Researcher: A phenylalanine on one of the target's strands sits at this site, near an acidic loop. The target is the autoproteolytic subunit of translesion DNA polymerase V from Pseudomonadota, and the binder is a nanobody, numbered sequentially.

Target: MLARHIPDPPTLIGPIGVFTARSLPMLAMRAACGFPSPAEDFFREDDRLDLNEKLIANPPATFFAWADCGGSMVDYGIHDGDLLIVDRSINPRPGHTVLVLWEGGYTVKRLAVHANRFILLASKGHPAIVVPDDIELDVWGVVRSNVHFHV

Starting nanobody: QVQLVESGGGLVQTGGSLRLSCAASGRTSSINAMGWFRQAPGKEREFVSSINLITGKTFYANSVKGRFTISRDNAKNTVYLQMNSLKAEDTAVYYCAASRRLTIGLRSEEGYDYWGQGTQVTVSS

Computed backbone of the complex, before any changes:
């Protein structure tokens, strides 16, 4: 009989360090996905973006992880190989996507409440988990955002 | 970082009622549950009641079921314990407690991170 393997915690890409601001141009218009949009001046001094500022609300509490969910979170916009931006300072609430320890393994789920119980939701084809009243839900952090790479 | 202040204790006759209040202040956004414990002289502190602030579910020790009701003010971080049909064995110091854990039915002291100073309830015949 094989003992149940307890997977390691999520692999951190690196520590939160000193960030160098990189102010990069932002398009002044929104891109249309069906009809062509008129081209305008793409660059203005007040249309700038720093990704660290955009993506990292609390640097000491922010961690990065690679998603390896086996397709279980695709309905929530998370695919394998995505970079997850996880904030450990956010108190988990219903509607949050969470990195949670469940039955000895870390997994990504959507936290919900139904009939006075916590429910851990996944995409269609993956069963929801009903959390018993006496079980501590051990949320490691809230997934604040993710980056999906197309190239 | 969270402070809990109890009020409403006092002296009451058997069969009487009291309402305890517990106001939470400070970094209250991290609190997921609040509860009441009590300690009679010479005894260990015991669970009385709890409420999960996310789900609203309530729990009671068997010794107080039907007599005590825990509730909260949704606009404030305040919980109440309505104690009816009081008995001599309800005499104790009542402590408010708060937890950061996401456990719905939190009954043990180990699960509570913040504690008030307590308020005395004395039930006399």
């Amino acid at each position: 009989m094989l003992a149940r393997h307890i997977p390691d915690p999520p692999t951190l890409i690196g520590p939160i360090g000193v960030f160098t601001a990189r102010s990069l141009p932002m398009l002044a218009m929104r891109a249309a996905c069906g009809f062509p949009s008129p081209a305008e001046d793409f660059f203005r001094e007040d249309d700038r973006l720093d990704l660290n500022e955009k993506l990292i609300a609390n640097p000491p509490a922010t961690f990065f992880a690679w998603a390896d969910c086996g397709g279980s979170m695709v309905d929530y916009g998370i695919h394998d190989g995505d970079l997850l931006i996880v904030d450990r300072s956010i108190n988990p609430r219903p509607g949050h996507t969470v990195l949670v320890l469940w039955e000895g393994g870390y997994t990504v789920k959507r936290l919900a409440v139904h009939a006075n119980r916590f429910i851990l939701l996944a995409s269609k084809g993956h069963p929801a988990i009903v959390v018993p009243d006496d079980i501590e839900l051990d949320v490691w952090g809230v997934v604040r955002s993710n980056v999906h790479f197309h190239v | 970082q969270v402070q809990l202040v109890e009020s409403g204790g006092g002296l009451v006759q058997t069969g009487g009622s009291l309402r305890l209040s517990c106001a939470a202040s400070g970094r209250t956004s991290s609190i997921n549950a609040m509860g009441w414990f009590r300690q009679a002289p010479g005894k260990e502190r015991e669970f009385v009641s709890s409420i999960n602030l996310i789900t609203g579910k309530t729990f009671y020790a068997n010794s107080v079921k039907g007599r005590f009701t825990i509730s909260r003010d949704n606009a404030k971080n305040t919980v109440y314990l309505q104690m009816n049909s009081l008995k001599a064995e309800d005499t104790a110091v009542y402590y408010c407690a708060a937890s950061r854990r996401l456990t719905i039915g939190l009954r043990s002291e180990e699960g509570y991170d913040y504690w008030g100073q307590g308020t005395q309830v004395t039930v006399s015949s």

Modeller: That is the target's F118, contacted by the binder's I54 and T55 in CDR2 and L102 and M104's predecessor position, isoleucine 104, in CDR3. All structures and outcomes here are computed predictions, with no experimental check. Each candidate is compared with the reference, the best design so far.

Researcher: Is K57->E, in CDR2, a stronger or weaker binder than the reference?

Modeller: Predicted weaker, with no reliable pose. The binder's K57 rests on the target's N116 and forms a salt bridge with D133, despite the positive R117 nearby. Glutamate would suit R117 but repel D133, which probably matters more.

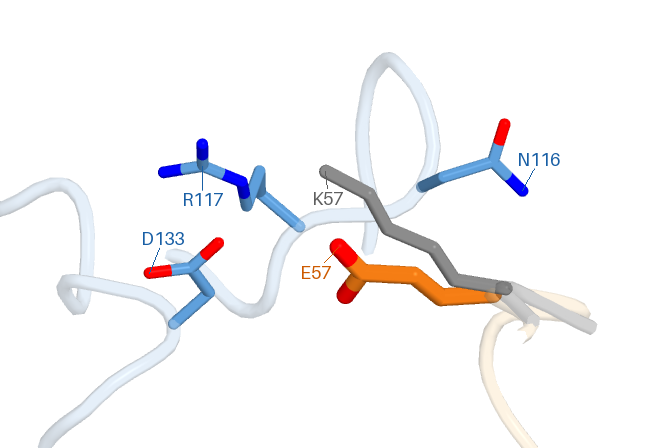
K57->E beside target N116, R117 and D133, with the old side chain gray, the new one orange and target residues blue. Only one of the repeated predictions is pictured each time, with dashes for its possible hydrogen bonds; the discussion ignores those that don't recur across predictions.

Researcher: How does L102->I look for binding?

Modeller: Poor; predicted binding deteriorates. The leucine nestles against the target's hydrophobic P92, F118, L137 and V139. Isoleucine is equally greasy but branches nearer the backbone, so shape may matter, though its placement is too uncertain to tell.

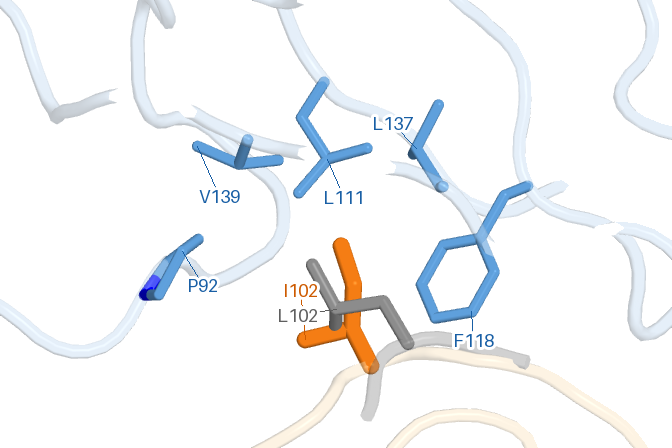
L102->I among target P92, L111, F118, L137 and V139.

Researcher: Rate L102->E as positive, negative or null for affinity.

Modeller: Negative, most likely, and the model finds no convincing pose. Burying a carboxylate in that hydrophobic patch would presumably cost it water without supplying a charged partner.

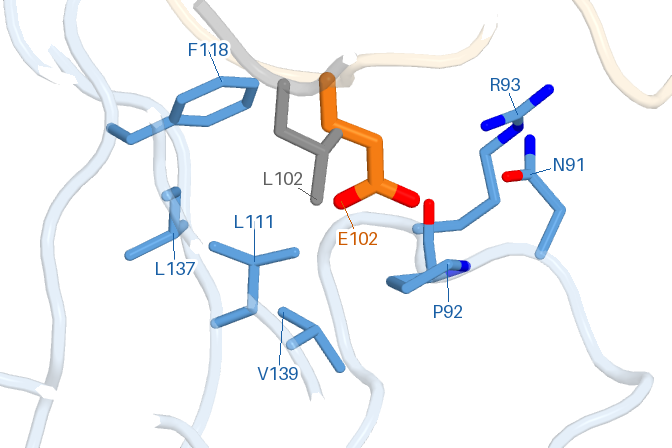
L102->E, overlaid on the reference pose, near target P92, F118, L137 and V139.

Researcher: Does I104->M leave binding intact?

Modeller: Yes, and the prediction improves, making this the reference. Both residues lie against the target's R117, F118 and D133, with a backbone hydrogen bond to D133. Flexible methionine may fit more comfortably, but the unchanged contacts don't explain the gain.

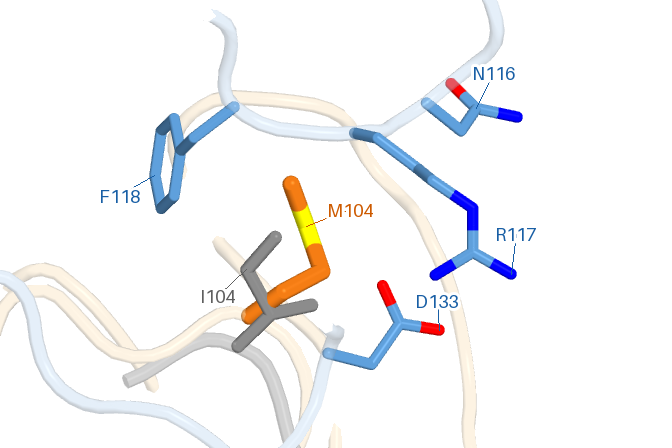
I104->M beside target R117, F118 and D133.

Researcher: Is K57->E/G105->I worse at binding than the reference?

Modeller: Yes, predicted far worse, without a dependable pose. Glutamate again removes the salt bridge to the target's D133, while isoleucine adds bulk where the binder's G105 hydrogen-bonds to that residue's backbone. Its share of the damage is unclear.

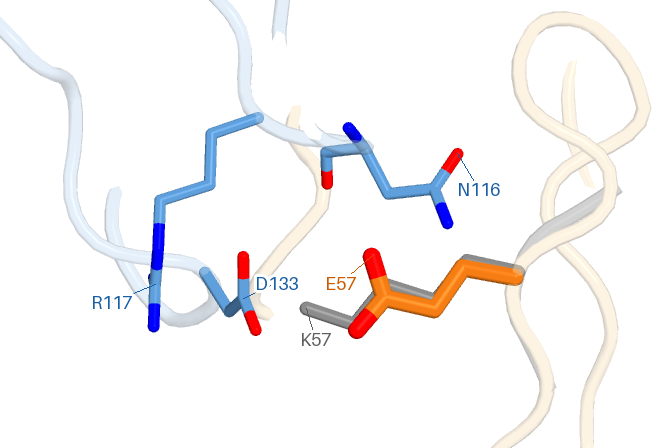
K57->E, overlaid on the reference pose, near target N116, R117 and D133.

Researcher: If we make N32->Y/K57->R, do we lose affinity?

Modeller: No, we are predicted to gain it, and both mutations carry forward. In CDR1, asparagine's hydrogen bond to the target's R93 gives way to a tyrosine that leans on P92 and bonds to its backbone. Arginine keeps the D133 salt bridge and adds a hydrogen bond to the target's N116 backbone. Meanwhile the binder's T103 gains a bond to the D133 backbone and M104 loses its own. Neither mutation can be credited alone.

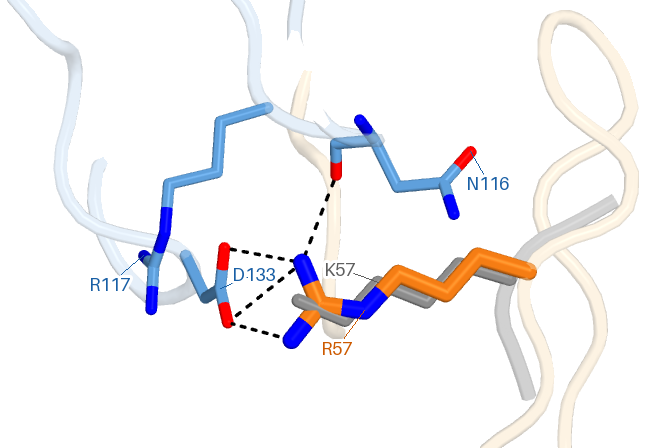
K57->R beside target N116, R117 and D133.

Researcher: Is T103->V stronger or weaker?

Modeller: Much stronger in the prediction, so it becomes the reference. Threonine hydrogen-bonds to the backbone of the target's D133 and I135 and touches E136. Valine instead packs along D134, I135 and E136, and the binder's M104 recovers its backbone bond to D133. Nonpolar packing apparently serves this position better than a hydroxyl.

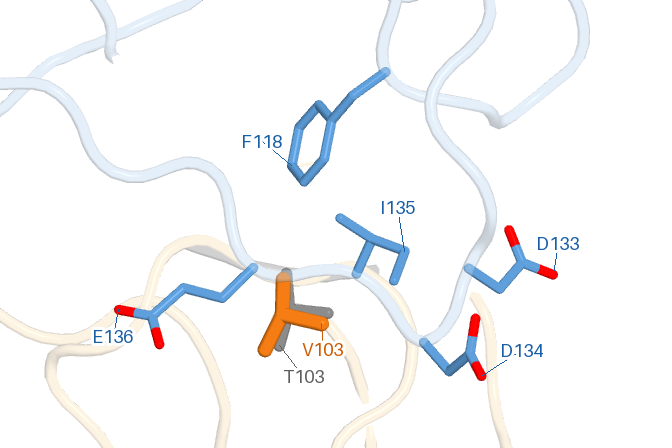
T103->V beside target D133, D134, I135 and E136.

Researcher: How does L102->Y look?

Modeller: Very poor; modelled binding drops sharply and no pose is trustworthy. In this reference, leucine sits against the target's F118 and L137 and pairs backbones with L137. A large ring with a polar tip may not fit there.

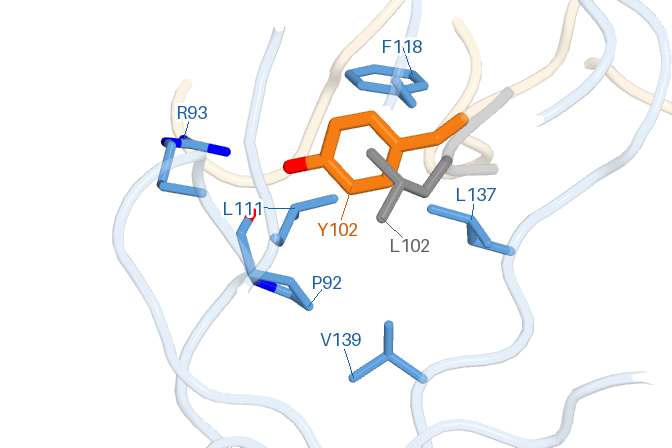
L102->Y, overlaid on the reference pose, near target P92, F118, L137 and V139.

Researcher: Rate R101->T, in CDR3, for affinity.

Modeller: Strongly negative, most likely, with no clear pose predicted. The arginine lies along the target's E136 and forms a salt bridge with it. Short, neutral threonine offers neither the reach nor the charge, which plausibly explains the loss.

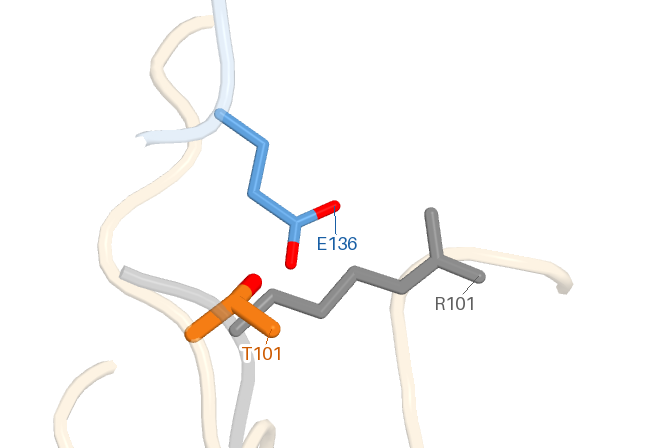
R101->T, overlaid on the reference pose, near target E136.

Researcher: Does G105->N leave binding intact?

Modeller: Yes, essentially untouched in the model, so the reference stands. Asparagine keeps the backbone bond to the target's D133 and adds some packing there. The position evidently has room for a side chain, but gains little from this one.

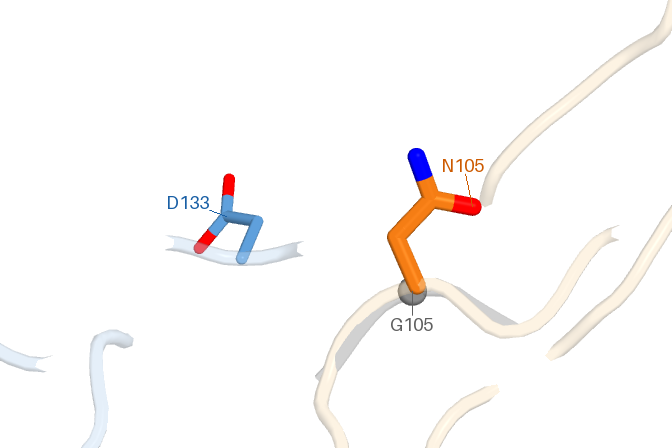
G105->N beside target D133.

Researcher: Is Y32->F/L102->I worse at binding?

Modeller: Yes, far worse by prediction. Phenylalanine still touches the target's P92 but lacks the hydroxyl that bonds to its backbone. Isoleucine keeps leucine's contacts and also reaches P92 and V139, so extra contacts are no guarantee. Either mutation could contribute, since the lost bond is a plausible cost and L102->I also hurts alone.

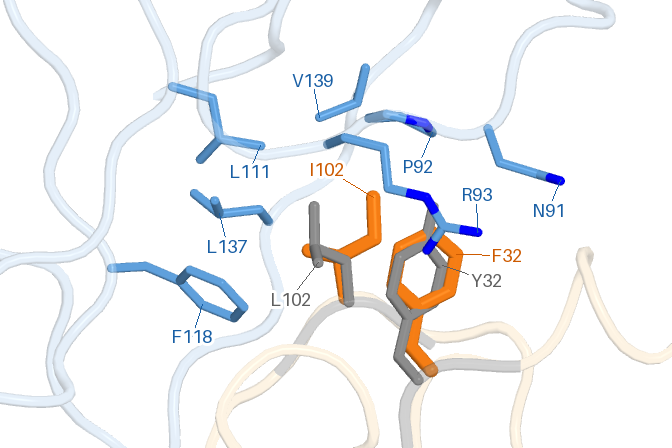
Y32->F/L102->I near target P92, R93, F118, L137 and V139.

Researcher: If we make S29->D/G105->N, do we lose affinity?

Modeller: No, predicted affinity is kept, though the reference stays. In CDR1, aspartate preserves the backbone bonds to the target's N91 and R93 and adds a side-chain bond to N91. Asparagine again packs against the target's D133. The new hydrogen bond may merely replace one with water.

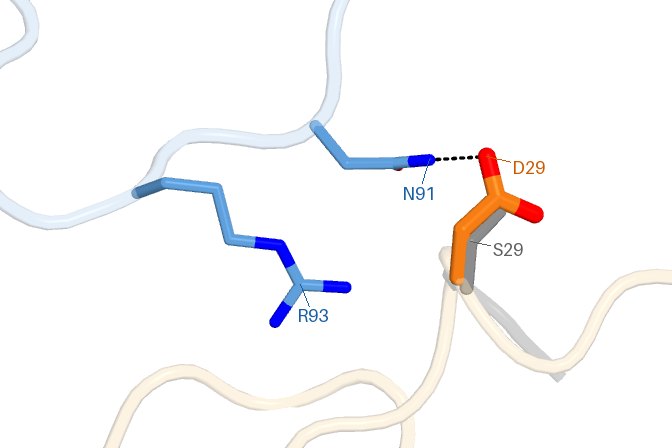
S29->D beside target N91 and R93.

Researcher: Is T55->V stronger or weaker?

Modeller: Neither; it is predicted about on par and isn't adopted. Threonine touches the target's V113, and the similarly shaped valine touches both V113 and N116. The hydroxyl seems dispensable here.

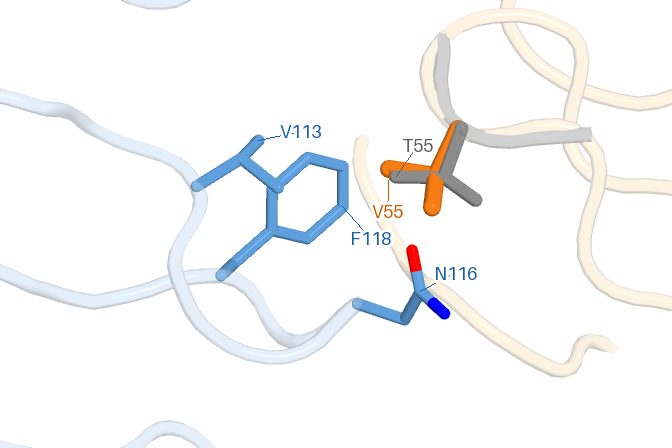
T55->V near target V113, N116 and F118.

Researcher: How does V103->I look?

Modeller: Unremarkable, with computed binding unchanged, so valine stays. Isoleucine covers the same target stretch, D134 to E136. The binder's M104 loses its backbone bond to D133, which suggests that bond alone isn't decisive.

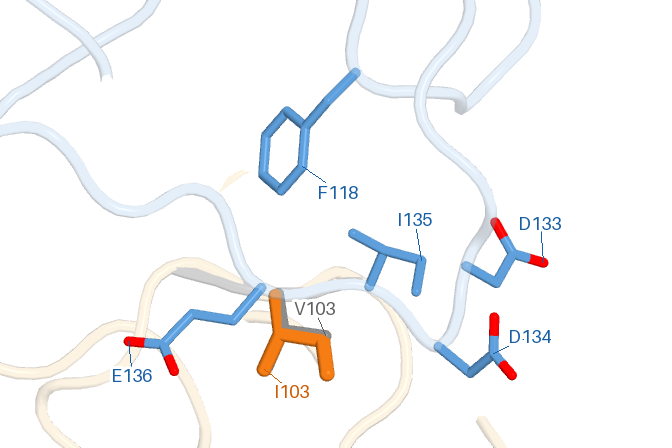
V103->I beside target D133, D134, I135 and E136.

Researcher: Rate F59->H, in CDR2, for affinity.

Modeller: Negative, most likely. Phenylalanine only grazes the target's D133, whereas the modelled histidine packs against it and forms a hydrogen bond. The binder's N52 and T55 also gain packing. However, its R57 loses the bond to the target's N116, V103 leaves D134, and M104 loses its bond to D133. That rearrangement may cost more than it returns.

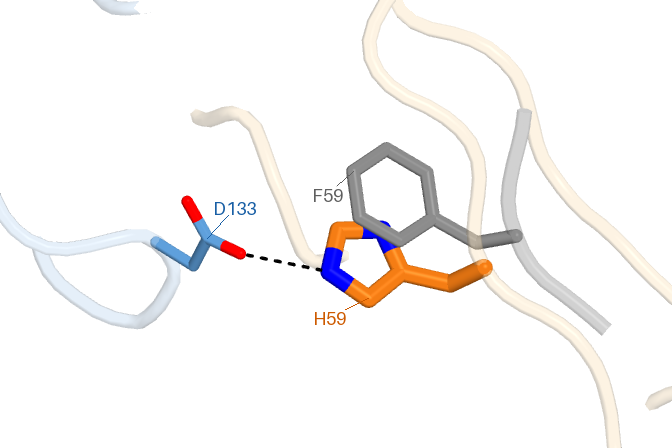
F59->H beside target D133.

Researcher: Which design comes out best overall?

Modeller: The one carrying N32->Y/K57->R/T103->V/I104->M. It has a confidently modelled interface and is predicted to bind far better than the start.

Final nanobody: QVQLVESGGGLVQTGGSLRLSCAASGRTSSIYAMGWFRQAPGKEREFVSSINLITGRTFYANSVKGRFTISRDNAKNTVYLQMNSLKAEDTAVYYCAASRRLVMGLRSEEGYDYWGQGTQVTVSS

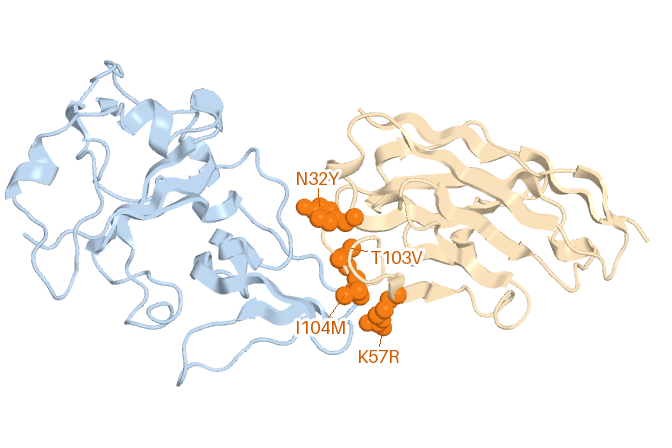
The final complex, with the target pale blue, the binder pale orange and side chains that differ from the start as orange spheres.

Researcher: What does this target want from a binder?

Modeller: The predictions favor a hydrophobic CDR3 stretch: leucine at 102 against the target's F118 and L137, valine or isoleucine at 103 along the acidic loop, and methionine at 104 against R117 and F118. They also favor positive side chains at binder positions 57 and 101, facing the target's D133 and E136. Tyrosine at 32 against the target's P92 is part of the best design, though its effect is never isolated. Binder positions 29, 55 and 105 tolerate modest changes. The predictions argue against glutamate at 57, threonine at 101, histidine at 59, and swapping leucine 102 for isoleucine, glutamate or tyrosine.